# Nanobody substitutions against TadD

The surface covered by the nanobody was a stretch of helix and its neighbouring loops on the Flp pilus assembly protein TadD from Hyphomicrobiales, where small and nonpolar side chains sat beside charged ones. All structures and binding changes here came from computational modelling of the interface, and none was measured.

Target, possibly a single domain of the protein: MRERISHALGRDADEKALRDALKQRPDNVDAAIPLARGLLMRESPDEALEVLDNILLAAPGDVRALNAKGVVLDHEGRHHEAQTLYRQALATDPENPMLSNNLKLSLALEGKRQNGNPDPQLQADGRHAPYR

Starting nanobody: QVQLQESGGGLVQPGGSLRLSCAASGRLTNIISMSWFRQAPGKEREFVAVAFVIGNSTFYADSVQGRFTVSRDDAKNTVYLQMNSLKPEDTAVYYCAILDNDPDGGVSVYWGQGTQVTVSA

Backbone model:
């Protein structure tokens, strides 16, 4: 019991600190992105979407939140919805190569779903790379 | 060919107001958004405000929230920026941008030439 306490408390404290930061400031994107990433990696995409949706209520054009939600949606196979969010993020940051790349990857993933498996390089870190 | 023509810039005292306009001409396929950016001397271009076509929502940079209002006239393909309570830190060249859908699902961005706003006593 005691030999696992500090490790478990460390992980719970990281997530708790992020949730507390969001409670203190609901538009805290710096806290929301790592929280949503962790939730996605733990197979909790609905909660990740809820975290990001709450950010977007407060900051509907936030580039990082729009991109992160797009990544979660692409991971869930909801490519059309993801593409809409990448285009909205490009409205705020039109020369951002990460956003342009994510839109291209999402379009390609949508085509591949009709003919094969999704690209396994799609990641929850808010970036889409062809070979990551 | 899409062209953007900005107007309405000028010199104004602190606390004053200006209204910028940006009219788009040419063939636009499906406009996603009309936006304003600005660039102060020696700084990178930064986002100011966006008006999304679908949903009619708007979004503002924190530094201008509550002072600036973005709006659109769809019949004229024109975006406006009403700037109130102007401060010296608002001094910049203001650019409009239009994000348009491409037929293949990608996007194209079109930039204006910029209009100078100077806030000085």
């Amino acid at each position: 019991m005691r030999e696992r306490i500090s490790h478990a408390l460390g992980r719970d404290a990281d997530e708790k600190a992020l949730r507390d930061a969001l409670k203190q400031r609901p538009d805290n994107v710096d806290a929301a992105i790592p929280l949503a990433r962790g939730l996605l990696m733990r197979e909790s995409p609905d909660e990740a979407l809820e975290v990001l949706d709450n950010i977007l209520l407060a900051a509907p054009g936030d580039v990082r939140a729009l991109n992160a939600k797009g990544v979660v949606l692409d991971h869930e196979g909801r490519h059309h919805e993801a593409q809409t969010l990448y285009r909205q993020a490009l409205a705020t940051d039109p020369e951002n190569p990460m956003l342009s790349n994510n839109l291209k990857l999402s379009l390609a993933l949508e085509g591949k779903r009709q003919n094969g498996n999704p690209d396994p390089q799609l990641q929850a870190d808010g970036r889409h790379a062809p070979y990551r | 060919q899409v062209q953007l023509q900005e107007s309405g810039g000028g010199l104004v005292q602190p606390g004053g107001s200006l209204r910028l306009s940006c009219a788009a001409s040419g063939r636009l396929t499906n406009i996603i958004s009309m936006s304003w950016f600005r660039q102060a001397p020696g700084k990178e271009r930064e986002f100011v405000a966006v008006a999304f076509v679908i949903g009619n929502s708007t979004f503002y940079a924190d530094s201008v929230q509550g002072r600036f209002t973005v709006s659109r006239d769809d019949a004229k393909n024109t975006v406006y920026l009403q700037m109130n309570s102007l401060k010296p830190e608002d001094t910049a060249v203001y650019y409009c941008a239009i994000l348009d859908n491409d037929p293949d699902g990608g996007v194209s961005v079109y930039w204006g030439q910029g209009t100078q706003v100077t806030v000085s006593a």

Numbering is sequential along each chain and follows no antibody scheme. In the starting model, the binder's CDR2 lay against the target's Ala59–Asp62 loop, Gln88 and Ala91. CDR3 reached target Arg87, Leu90, Ala91 and Pro94, while framework aromatics covered target Thr92 and Pro94. Every substitution was made in the binder, on the best design so far.

## 1. L99A

With L99A in CDR3, computed binding went down. Leu99 had packed against target Leu90 and Ala91, but the shorter alanine reached only Ala91. Binder Phe52 also lost Ala91, while binder Ser57 picked up target Pro60. The lost nonpolar packing may have mattered in this background, and the starting design was kept.

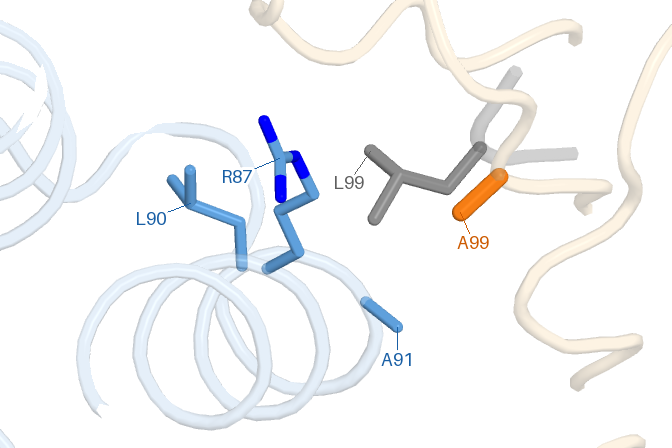
L99A beside target Arg87, Leu90 and Ala91, with the old side chain in gray, the new one in orange and target residues in blue. These views use one predicted model apiece and draw its polar contacts as dashes; the discussion ignores those that don't recur across predictions.

## 2. S57R

The CDR2 substitution S57R had a strongly negative predicted effect. Ser57 had made no steady target contact, and the mutant could not be docked with confidence. Arginine is much longer and positively charged, but no contacts were available to explain the result.

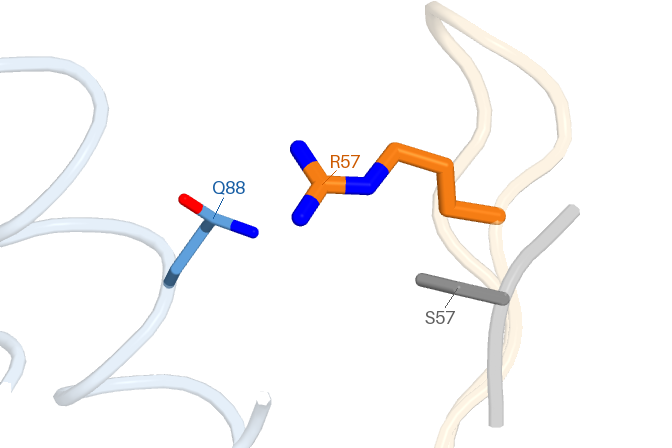
S57R shown with target Gln88.

## 3. P103D and G106L

The mutant carrying P103D and G106L in CDR3 was predicted to bind more tightly. Binder Gly106 had only grazed target Leu103 and Leu107, whereas leucine packed against both and against Lys104. Binder position 103 had no steady contact before or after. Binder Val107 gained target Leu90, and binder Asn101 traded its hydrogen bond to target Arg87 for packing.

Covering a hydrophobic patch with leucine was a plausible source of the gain, though neither substitution was tested alone. Both were carried forward.

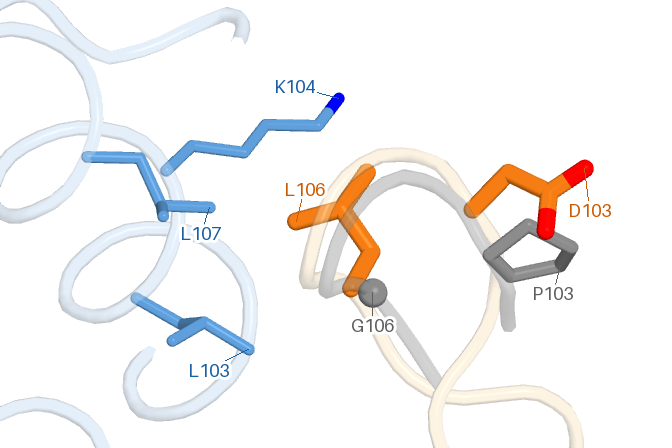
G106L and P103D shown with target Leu103, Lys104 and Leu107.

## 4. V50W, F59Y and V107L

Combining V50W, F59Y and V107L made the modelled interaction much weaker, leaving no reliable pose. In the binder, Val50 had lain close to target Ala91 and Thr92, Phe59 had covered the Ala59–Asp62 loop, and Val107 had packed on Arg87 and Leu90. All three side chains grew, so crowding was possible, but no single cause could be identified.

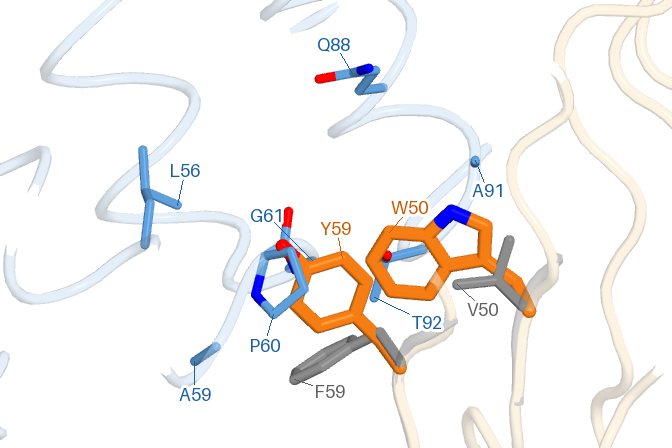
F59Y and V50W laid onto the earlier pose, near target Ala59, Pro60, Gly61, Ala91 and Thr92.

## 5. F59S and L106Y

F59S with L106Y sent computed binding sharply down. Serine kept none of the phenylalanine's steady contacts with the target's Ala59–Asp62 loop, and binder Phe52 lost target Gly61. Tyr106 held target Lys104 and Leu107 but lost Leu103, which binder Val107 took up in place of Leu90. Uncovering the loop probably hurt, although the tyrosine may have contributed.

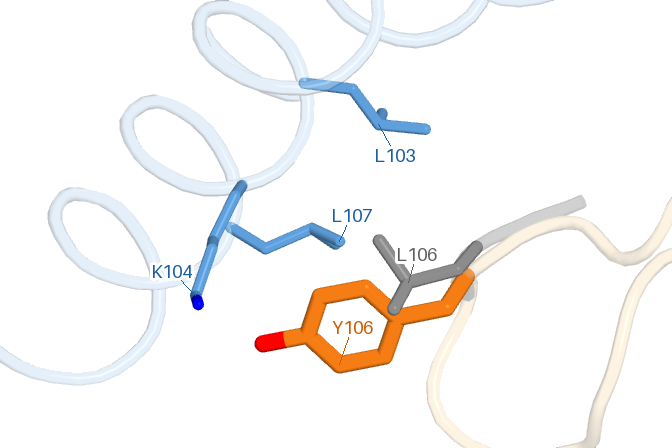
L106Y shown with target Leu103, Lys104 and Leu107.

## 6. S57Y, F59Y and N101P

Together, S57Y, F59Y and N101P were predicted to diminish binding. Tyr57 lost the serine's faint contact with target Pro60. Tyr59 kept target Pro60 and Gly61 but not Ala59 or Asp62, and Pro101 gave up the asparagine's packing on target Arg87. Binder Phe52 and Val107 also lost target Gly61 and Leu90, respectively, so the interface thinned in several places at once.

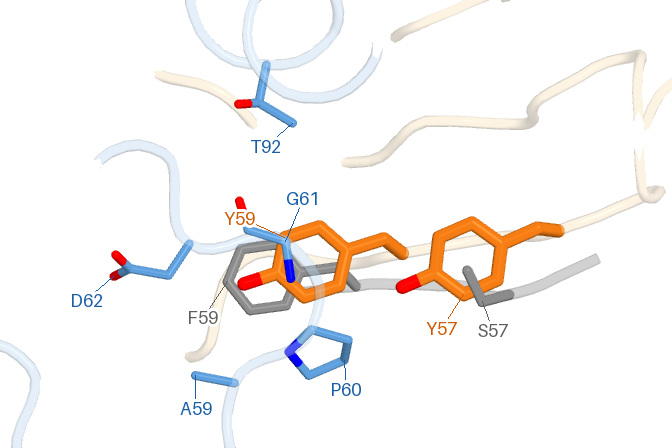
F59Y and S57Y shown with target Ala59–Asp62 and Thr92.

## 7. S33A, D104A and V109T

For S33A in CDR1, joined by D104A and V109T in CDR3, the predicted effect was positive. Binder positions 33 and 104 only brushed target Ala91 and Leu107, respectively, both before and after. Thr109 touched target Pro94 more lightly than valine had, and binder Ser35 regained a hydrogen bond to the backbone of target Ala91.

That bond may have helped, as may removing a charge near a target leucine, but the contacts gave no firm explanation. This mutant became the best design so far.

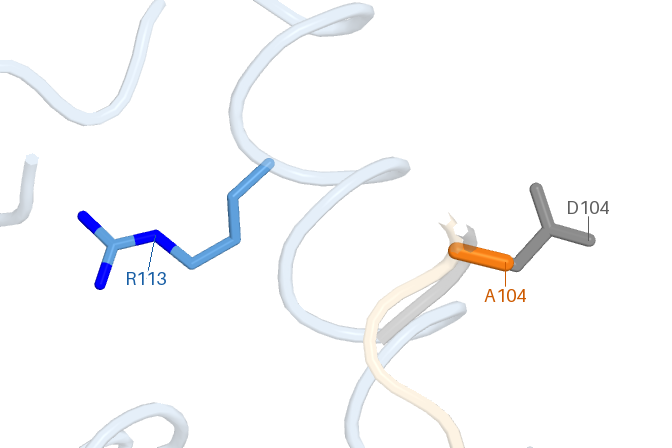
D104A shown with target Arg113.

## 8. F52T, L99V and N101L

The F52T, L99V and N101L mutant was predicted to bind far more weakly, and its placement on the target was uncertain. Binder Phe52 had spanned target Gly61, Gln88 and Ala91, Leu99 had packed on Leu90 and Ala91, and Asn101 had rested on Arg87. Threonine could hardly cover the same area as an aromatic ring, but its effect could not be separated from the others.

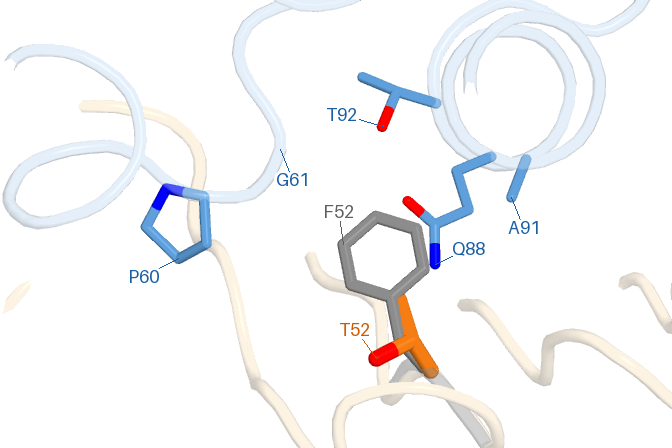
F52T laid onto the earlier pose, among target Pro60, Gly61, Gln88, Ala91 and Thr92.

## 9. L99A

When L99A was made on the best design so far, computed binding went up. As in the first mutant, alanine kept target Ala91 and lost Leu90. Binder Ile32 gained target Gln88, while binder Leu106 lost target Leu107.

The same substitution thus had opposite effects in two backgrounds. Binder Val107 had packed on Leu90 since the third mutant, perhaps making the long side chain at position 99 dispensable. Ala99 was carried forward.

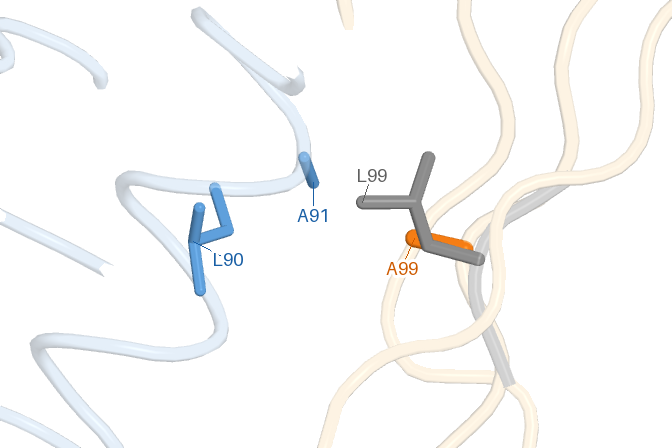
L99A beside target Leu90 and Ala91.

## 10. S57R, T58L and N101Q

S57R, T58L and N101Q were predicted to diminish binding severely, and no dependable complex emerged. Binder Ser57 had packed on target Pro60, Thr58 had skimmed the same proline, and Asn101 had packed on target Arg87. Each replacement was larger, but without a pose any poor fit remained a guess.

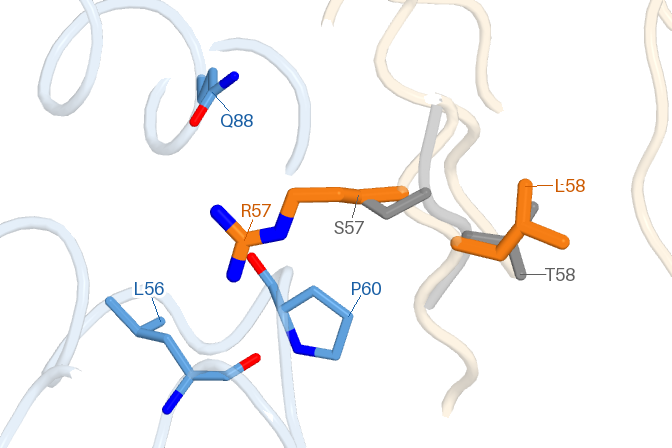
S57R and T58L laid onto the earlier pose, with target Leu56, Pro60 and Gln88.

## 11. T58I and F59T

After T58I and F59T in CDR2, the modelled interaction got much weaker. Ile58 lost the threonine's light contact with target Pro60. Binder Phe59 had covered target Ala59, Gly61 and Asp62, but Thr59 reached only Gly61. Binder Leu106 recovered target Leu107 without offsetting the loss. As with serine, the result suggested that a small polar residue at position 59 covered too little of the loop.

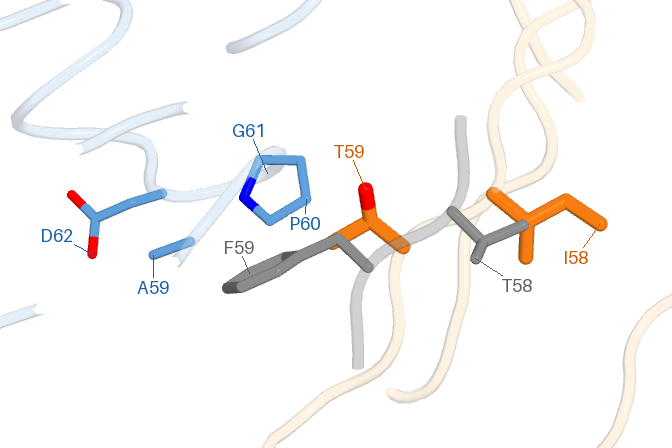
F59T and T58I beside the target's Ala59–Asp62 loop.

## 12. F52L

On its own, F52L had a negative predicted effect. Leucine kept the packing on target Gln88 but exchanged Gly61 for Pro60. Since both side chains are hydrophobic, shape was the likelier issue: a flat ring may lie better against the backbone that a glycine leaves exposed.

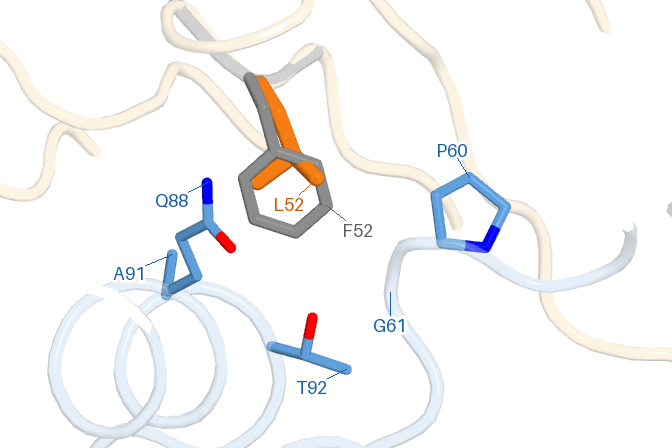
F52L among target Pro60, Gly61, Gln88, Ala91 and Thr92.

## 13. G105L and L106A

Computed binding fell steeply with G105L and L106A in CDR3. The backbone of binder Gly105 had hydrogen-bonded to target Arg87, and Leu105 lost that bond and packed on target Leu107 instead. Ala106 kept none of the leucine's packing on target Leu103 and Lys104. Moving the leucine one position along therefore removed both a polar anchor and a hydrophobic one, and either loss could have mattered.

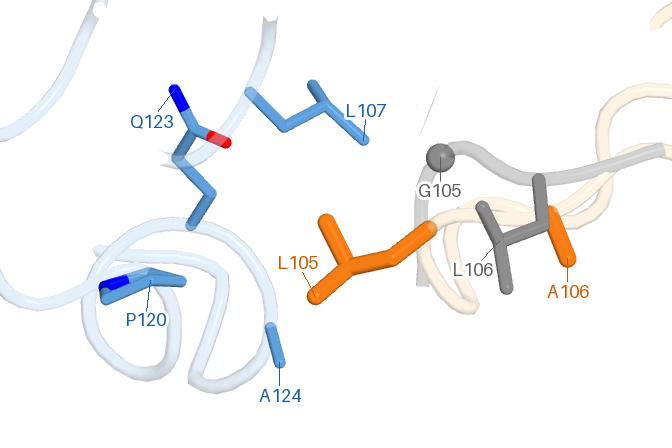
G105L and L106A, with the old binder laid onto the new pose, near target Leu107, Pro120, Gln123 and Ala124.

## 14. I54N, S57P and L106K

With I54N, S57P and L106K, the nanobody was predicted to bind more weakly. Asn54 lost the isoleucine's slight contacts with target Thr84 and Gln88, while Pro57 packed on target Pro60 as serine had. Lys106 only grazed target Leu103 and Leu107, where leucine had packed on Leu103 and Lys104. A positive charge probably suited this patch of leucines and lysine poorly, though it was not tested alone.

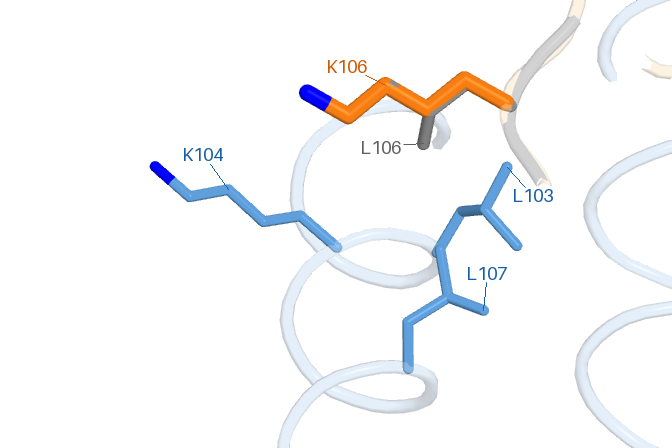
L106K shown with target Leu103, Lys104 and Leu107.

## 15. A33F, F59H and T109I

The predicted effect of A33F, F59H and T109I was strongly negative, and the nanobody adopted a different pose. His59 left the target's Ala59–Asp62 loop, hydrogen-bonded to target His79 and the Asp74 backbone, and packed on Glu76, Gly77 and His79. Binder position 33 moved from the edge of target Ala91 to Leu105 and Leu109, and binder position 109 went from target Pro94 to Lys104 and Leu105. These new contacts belonged to another binding mode and did not make up for the original one.

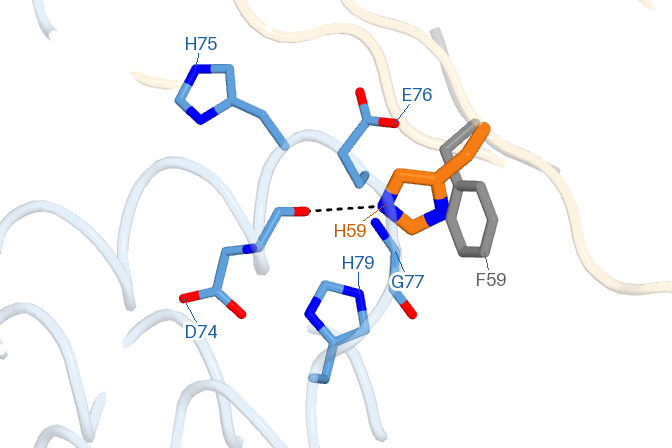
F59H, with the old binder laid onto the new pose, beside target Asp74, His75, Glu76, Gly77 and His79.

## 16. F52G and L106A

Pairing F52G with L106A weakened the modelled interaction greatly and gave no trustworthy pose. The substitutions removed the ring that had covered target Gly61 and Gln88 and shortened the side chain that had packed on target Leu103 and Lys104. Losing hydrophobic contact in both CDR2 and CDR3 probably left too little to position the nanobody.

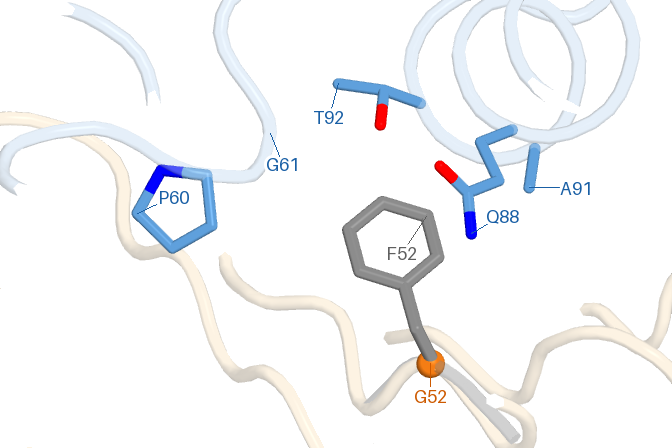
F52G laid onto the earlier pose, among target Pro60, Gly61, Gln88, Ala91 and Thr92.

## 17. S57R and L106D

Under S57R and L106D, computed binding went down. Arg57 packed on target Pro60 as serine had, so arginine could be accommodated here, despite the earlier mutants that lacked a pose. Asp106 made only glancing contact with target Leu103 and Lys104 and formed no salt bridge to the lysine. This suggested that the patch rewarded nonpolar packing more than an opposite charge.

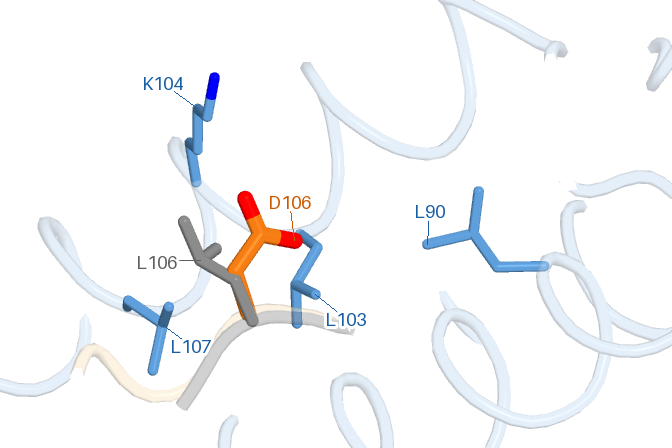
L106D shown with target Leu90, Leu103, Lys104 and Leu107.

## 18. F52Y and A99K

F52Y together with A99K was predicted to bind much more weakly, with no convincing placement on the target. Binder Phe52 had packed on target Gly61 and Gln88, and Ala99 on target Ala91. Burying a hydroxyl or a lysine charge without a partner is generally costly, and either might have contributed. Neither substitution was kept.

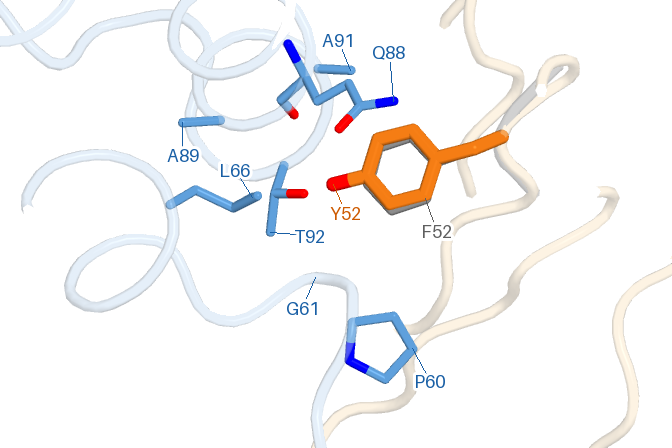
F52Y laid onto the earlier pose, near target Pro60, Gly61, Gln88, Ala91 and Thr92.

## The final design and what TadD wants

The best design overall was the ninth mutant, carrying S33A, L99A, P103D, D104A, G106L and V109T. It had a confidently modelled interface and was predicted to bind far more tightly than the starting nanobody.

Final nanobody: QVQLQESGGGLVQPGGSLRLSCAASGRLTNIIAMSWFRQAPGKEREFVAVAFVIGNSTFYADSVQGRFTVSRDDAKNTVYLQMNSLKPEDTAVYYCAIADNDDAGLVSTYWGQGTQVTVSA

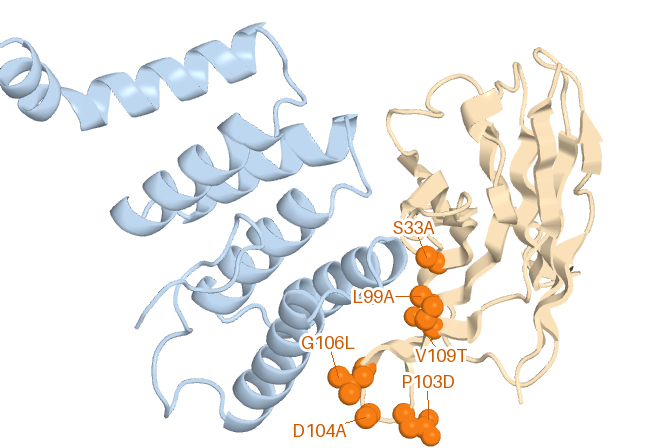
The whole final complex, with the target in pale blue, the binder in pale orange and side chains that differ from the start as orange spheres.

In CDR2, the predictions favored phenylalanine at binder position 52, against target Gly61 and Gln88, and at position 59, across the target's Ala59–Asp62 loop. Only position 52 was tested alone, but every mutant replacing either ring fared worse, even with tyrosine. Serine was sufficient at position 57 beside target Pro60.

In CDR3, they favored leucine at position 106 on target Leu103 and Lys104. Target Arg87 was held by the backbone of binder Gly105 and by packing from Ile32, Asn101 and Val107. Alanine at position 99 was preferred only in the later background, where Val107 covered target Leu90. Binder Phe37, Phe47 and Trp111 covered the target's Thr92–Pro94 stretch, with Thr109 also on Pro94, and binder Arg45 formed a salt bridge with target Glu95. Those framework residues were never varied.

The predictions argued against replacing either CDR2 phenylalanine, losing the Gly105 hydrogen bond, or putting a small, charged or aromatic residue at position 106, although most of that evidence came from combined substitutions. Overall, they favored well-fitted nonpolar side chains on both the target's loop and its leucine patch, with Arg87 held between them.